The target is a bacterial four helix bundle protein.

Target sequence: MTERKNINRGFKQLRVWLDAVDLYILACNELMNFPWELKKTASNCIDSAHSISRNIAEGYCRKSIKEYLHFCNIALGSSGEFCSCITSFLKAGQISEKSFEEMDELHYKTENELIQLIKSLQVKLKNGTWDDQL

Starting binder sequence: MSEKARRLVELFQEAFKLFVRIIGEGGDEEEIDEALRLRRRVRRIQRKGPSDEASIREVEEILRETRELVARIFS

The predicted pose of the binder on its target:
Amino acid sequence: MTERKNINRGFKQLRVWLDAVDLYILACNELMNFPWELKKTASNCIDSAHSISRNIAEGYCRKSIKEYLHFCNIALGSSGEFCSCITSFLKAGQISEKSFEEMDELHYKTENELIQLIKSLQVKLKNGTWDDQL
Amino acid sequence: MSEKARRLVELFQEAFKLFVRIIGEGGDEEEIDEALRLRRRVRRIQRKGPSDEASIREVEEILRETRELVARIFS
């Protein structure tokens, strides 16, 4: 059994992590101009985007594939929360259609990448194999 | 936000919770693929559907199908 090398920095090479960070940046930019009375609502949405990348990194840094999968599932829940937030903002007239489309497209790409990572981890767990480079 | 739009948002949230559960906790590959097909149907309405009764009924039907899938997986 081979230990992962430099596990605390390897998540930076994952496309899903990079795209989740980009989603956080996009959400910050698109939601920065919310009226002051809605700043907490905008902040909660931004936090859900940030939670995606944080949980992927946390799971990656764990030695156990079961722990890694657990944190990826938490990230998937945060992804759903973000989707709910921006959908609500659109239907309430709080963001433009263009702003929604940009965030939704990057979110959907990121979520699909996360689902593929989860599926890959499930296969490795079932087969008893583990690869540090997921 | 209208009552129908608020209802749709609630239905989308419920559907996404079930998709997360299927994908994360219990589906085999075929069941996950079925959930992803249901998810694509919900997403189409979420992105492009009007906030009307027909959209509500369509998402409610997708939710019924999704709950049946959950029952088959976790029974």

Every structure and every verdict on binding here comes from computation, not from experiment.

The first step, F12Y, was predicted to make a far poorer binder than the starting design. The binder's F12, on helix 1, had packed against the target's T87, whereas the tyrosine variant could not be placed reliably. Tyrosine adds only a hydroxyl, which may have found no partner as the ring sat in this design.

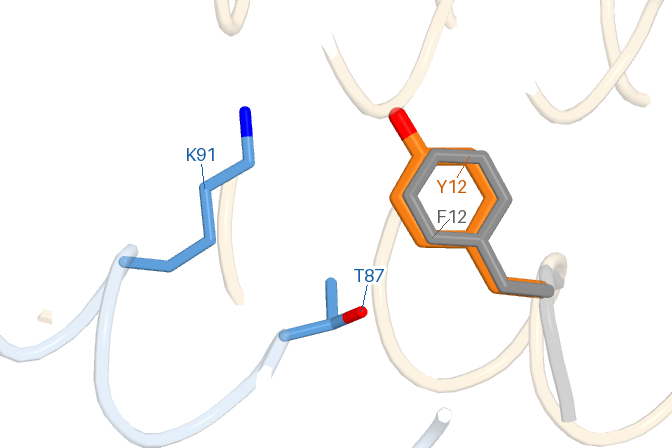
F12Y near the target's T87 and K91, with the old side chain gray, the new one orange and target residues blue. Here and below, any dashes link polar atoms that lie close in one sampled model; some don't hold up in repeat predictions, and the text doesn't count them.

The main point about F16K+Q46Y was that it greatly weakened the modelled interaction. F16, on helix 1, had rested on the target's C83, and Q46, on helix 2, had touched and hydrogen-bonded to the target's T87. No dependable complex emerged with a charge at the first site and a bulky ring at the second, and either could have been responsible.

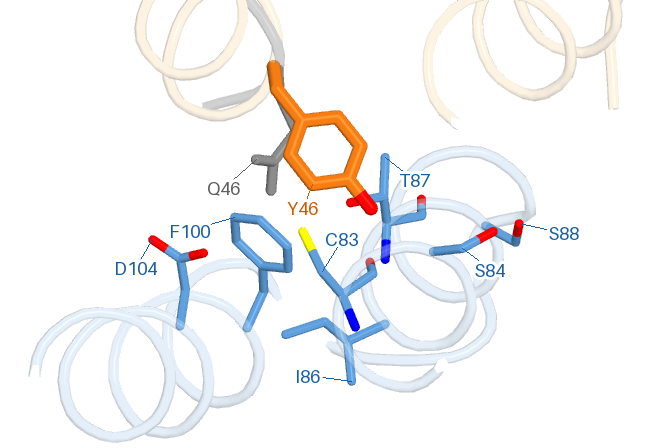
Q46Y, laid onto the earlier design's pose, with the target's C83, T87, F100 and D104.

Once A5T+R39I was introduced, the predicted interaction weakened sharply and the binder's position became uncertain. A5, on helix 1, had packed against the target's K91. R39, on helix 2, had lain against the target's Y108 and E111, with a salt bridge to E111 and a hydrogen bond to N112. Isoleucine can make neither bond, though the larger, branched threonine may also have mattered.

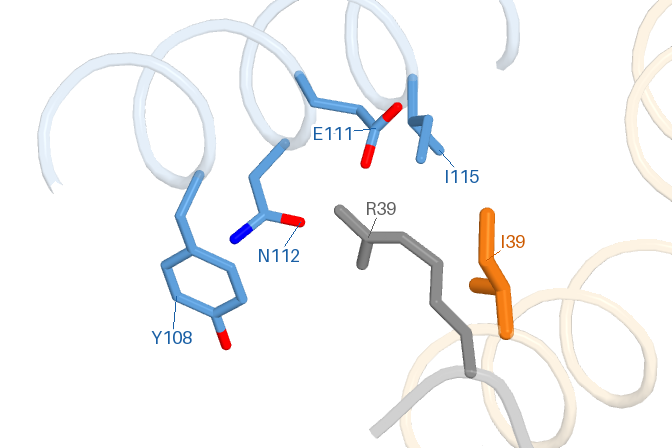
R39I beside the target's Y108, E111, N112 and I115.

The computed consequence of R39K+T66S for complex formation was a gain, and this became the running best. K39 kept the salt bridge to the target's E111 but gave up arginine's other contacts, while the binder's R47 gained a salt bridge to the target's E101. Position 66, on helix 3, made no lasting target contact before or after. A positive charge thus seemed sufficient at 39, but the credit could not be divided between the changes.

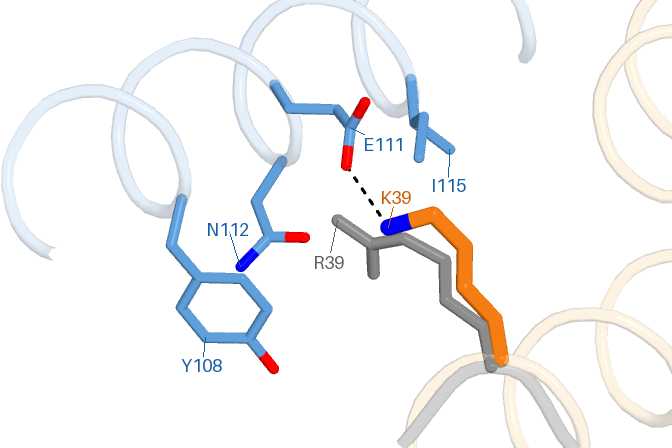
R39K beside the target's Y108, E111, N112 and I115.

In silico, the Q46L variant's affinity improved over the running best, and the change was carried forward. Leucine lost glutamine's hydrogen bond to the target's T87 but still packed there, and its backbone hydrogen-bonded to the target's K91. The binder's F12 traded T87 for the target's C83 and S84, and its M1 picked up the target's S88. A nonpolar side chain of moderate size may have let the neighboring residues settle more snugly.

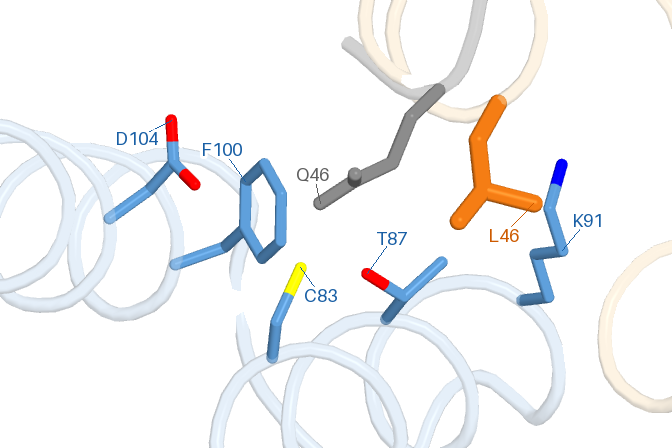
Q46L among the target's C83, T87, K91, F100 and D104.

Against the running best, F12L was predicted to leave a much poorer binder. The ring had packed on the target's C83 and S84, but leucine only grazed T87. Nearby contacts were reshuffled, with the binder's F16 moving from the target's L76 to C83. Leucine was probably too small to fill the ring's place.

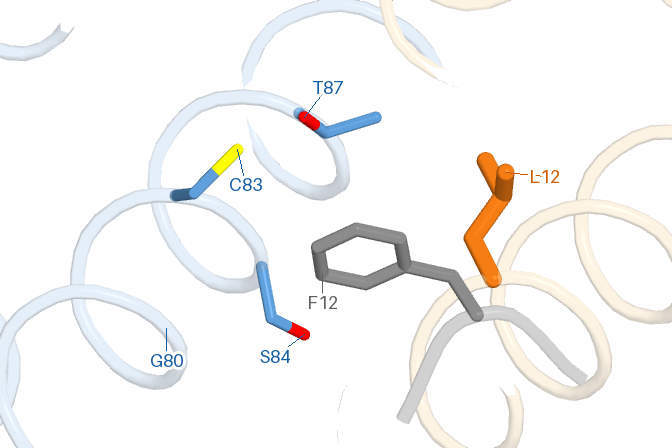
F12L with the target's G80, C83, S84 and T87.

What stood out about A5I+F12N was a severe weakening of the computed interaction, with no trustworthy arrangement of the complex. Isoleucine added bulk where A5 met the target's K91, and a small polar side chain replaced the ring lying on the target's C83 and S84. Losing the ring was a plausible cause, given F12L, although A5I was never tried alone.

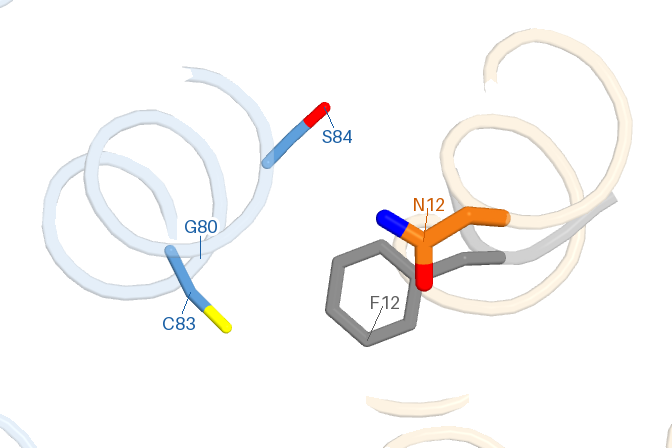
F12N with the target's G80, C83 and S84.

With R47Y in place, the modelled interaction fell away steeply, and the binder could not be positioned with confidence. R47, on helix 2, had packed on the target's F100 and formed salt bridges with its E101 and D104. Tyrosine could in principle pack on an aromatic neighbor, but it brings no positive charge to that acidic patch.

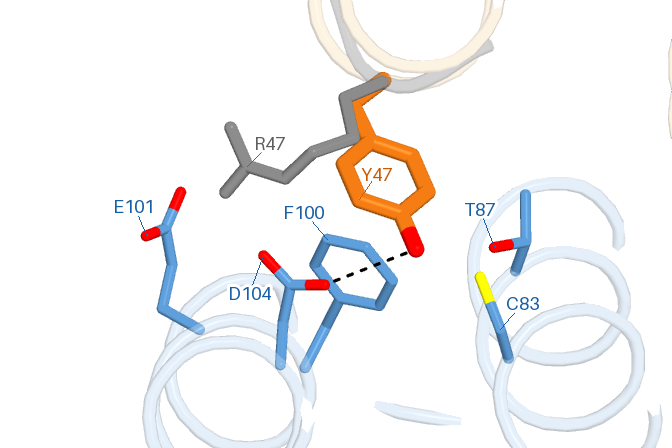
R47Y with the target's F100, E101 and D104.

For M1W+E25N, the predicted effect on complex formation was a loss. Tryptophan, at the binder's N-terminus, touched the same target residues as methionine: S88, K91 and A92. Position 25, on helix 1, only brushed the target's N73 and Q122 in either form. The contacts did not explain the decline.

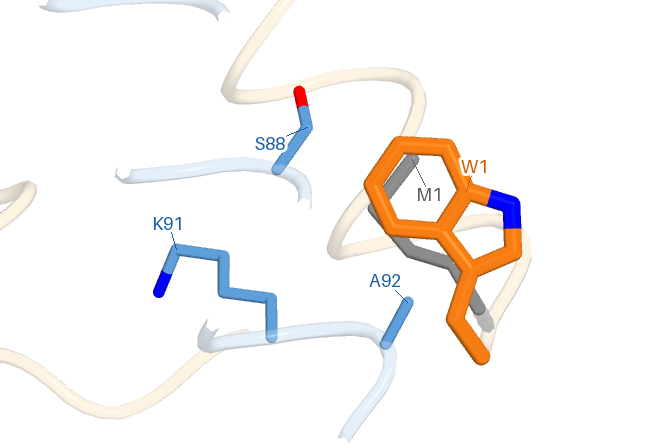
M1W against the target's S88, K91 and A92.

The computed affinity of L46I+R47Y dropped far below the running best, and no reliable complex was found. The changes replaced the leucine on the target's T87 with a more rigid isomer and again removed the charge facing the target's E101 and D104. R47Y had done comparable damage alone, so little could be learned about isoleucine at 46.

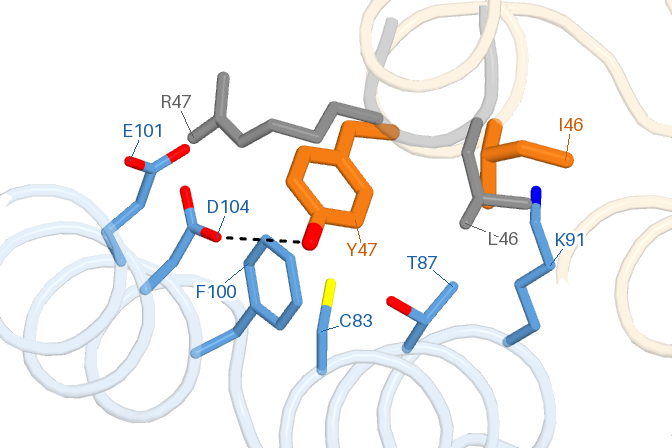
L46I+R47Y with the target's T87, K91, F100, E101 and D104.

Compared with the running best, L36Q+L46F was expected to bind far more poorly. Q36, on helix 2, still touched the target's I115, but set a polar amide against a hydrophobic side chain. F46 packed on the target's T87 and K91 without the backbone hydrogen bond, and the binder's M1 and Q13 lost their packing on the target's S88 and S84. A poorer match at 36, crowding at 46, or both could account for this.

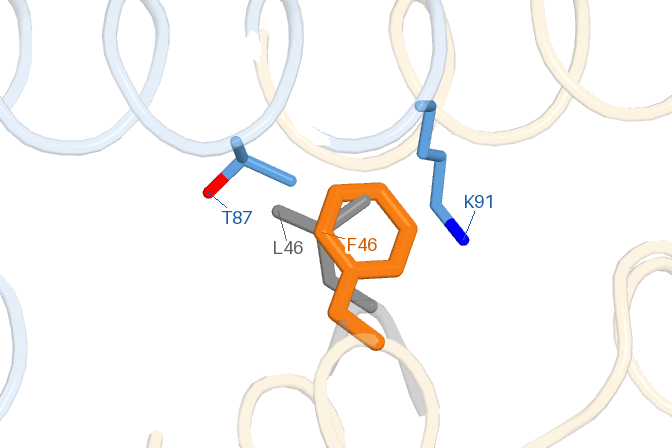
L46F against the target's T87 and K91.

The notable thing about R47N was how heavily it weakened the predicted interaction, leaving the binding mode unresolved. Asparagine is short and neutral, so it could not replace arginine's salt bridges to the target's E101 and D104. Together with R47Y, this suggested that the site needed a long, positively charged side chain.

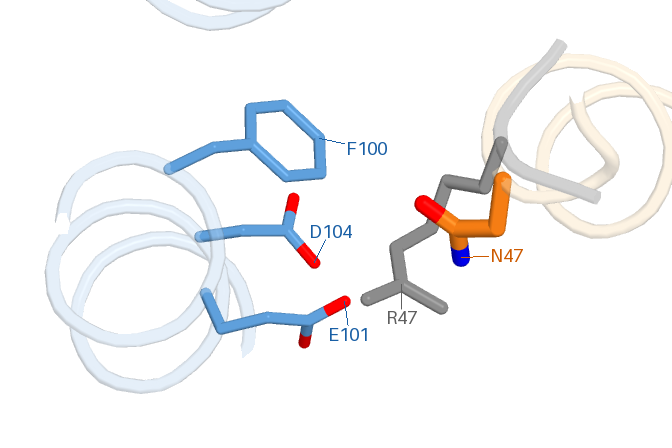
R47N, laid onto the earlier design's pose, with the target's F100, E101 and D104.

After E25D was introduced, the modelled interaction persisted essentially unaltered, and the change was not kept. Both acids made only glancing contact with the target's N73 and Q122, so shortening the side chain at this edge of the interface probably had little to disturb.

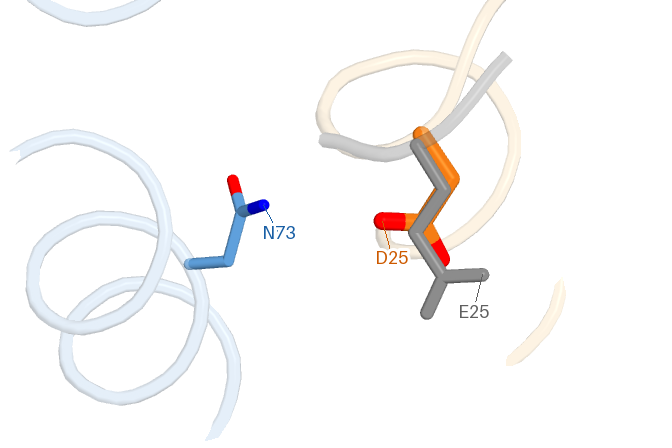
E25D near the target's N73.

F16Q+E25L meant a large predicted loss in complex formation, with no credible placement of the binder. F16 had packed against the target's L76, G80 and E111, while E25 hardly reached the target. Glycine's lack of a side chain leaves room that a flat ring can cover, making F16Q the likelier cause, though it was not isolated.

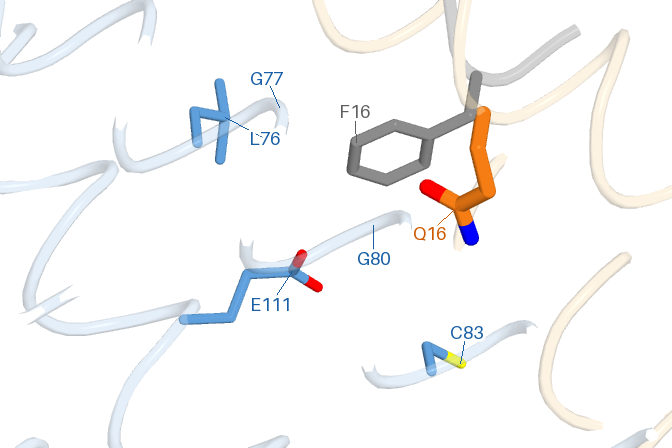
F16Q among the target's L76, G77, G80, C83 and E111.

In silico, the R43H variant's affinity declined steeply relative to the running best. R43, on helix 2, had formed a salt bridge with the target's D104 and packed on its Y108. Histidine kept Y108 and touched the target's C83, but the salt bridge vanished, as did the one between the binder's R47 and the target's E101. Shorter and mostly uncharged, histidine apparently could not serve the acidic patch.

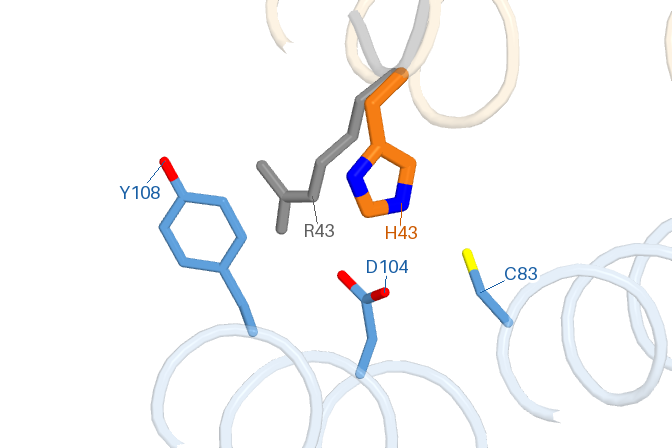
R43H with the target's C83, D104 and Y108.

Against the running best, F12Y was predicted to give a better binder, and it was kept. The ring still packed on the target's C83 and S84, and the new hydroxyl hydrogen-bonded to the backbone of the target's G80. The same change had fared very badly in the first step, before R39K+T66S and Q46L. The ring's shift that accompanied Q46L may have brought a hydrogen-bond partner within reach.

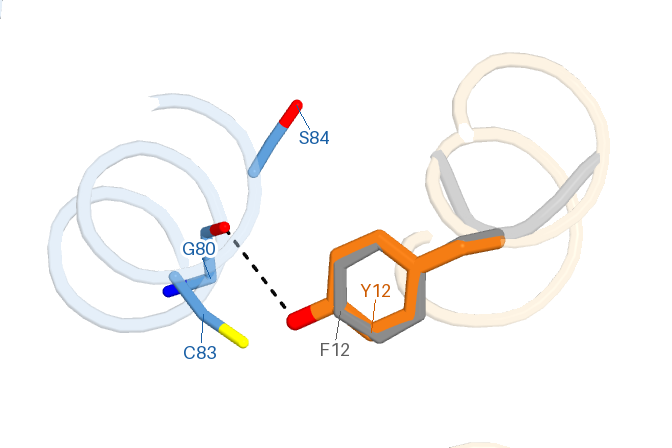
F12Y with the target's G80, C83 and S84.

The upshot of A5Q+V9T was a much weaker computed interaction. Q5 still packed on the target's K91, and T9, also on helix 1, skimmed the target's S84 and S88 but no longer its T87 or K91. The binder's M1 lost the target's K91 and A92, and Q13 stopped packing on S84, despite a new backbone hydrogen bond from the binder's G24 to the target's Q122. The more polar pair may have unseated the start of helix 1.

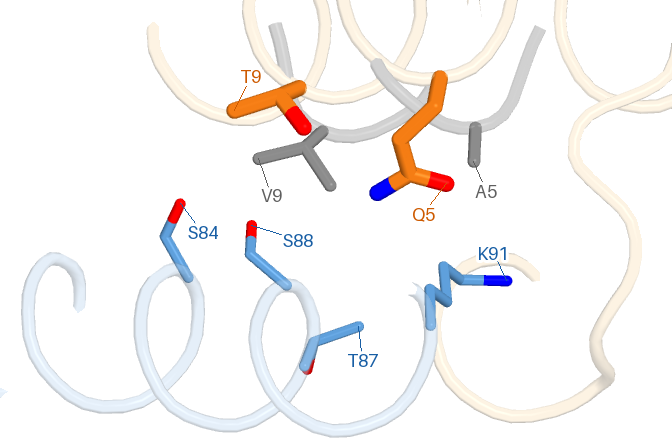
A5Q+V9T with the target's S84, T87, S88 and K91.

The best design overall carried F12Y+R39K+Q46L+T66S. It was predicted to bind far better than the starting design, with a confidently modelled interface.

Final binder sequence: MSEKARRLVELYQEAFKLFVRIIGEGGDEEEIDEALRLKRRVRRILRKGPSDEASIREVEEILRESRELVARIFS

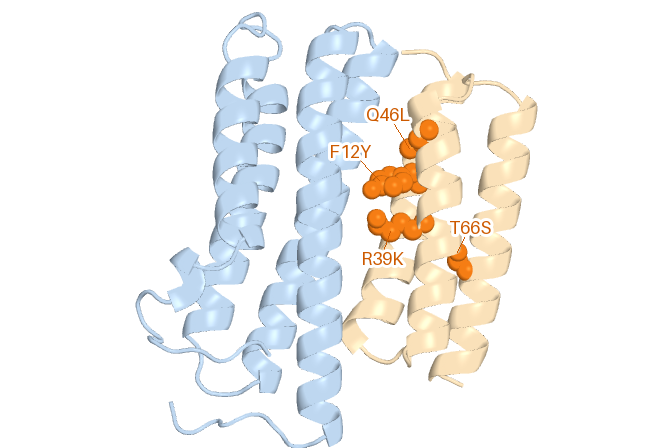
The final complex, with the target pale blue, the binder pale orange and the side chains that differ from the start as orange spheres.

For this target, the predictions favored a binder with a well-packed core flanked by positive charge. They favored an aromatic ring at binder position 12 over the target's C83 and S84, with tyrosine preferred only in the later design, where it reached the backbone of G80. Leucine suited position 46, against the target's T87. Long basic side chains were favored on helix 2: lysine at 39 for the target's E111, and arginine at 43 and 47 for its D104 and E101.

On evidence from paired changes only, the predictions also favored keeping F16 against the target's L76 and G80, L36 against its I115, and a small A5 beside its K91. The binder's V20, I23, I32, D33, Q13 and S51 made further contacts but were never varied. The changes to avoid were removing the ring at 12 or the charge at 43 or 47 and, less certainly, putting polar residues at 16 or 36, rings at 46, or larger side chains at 5.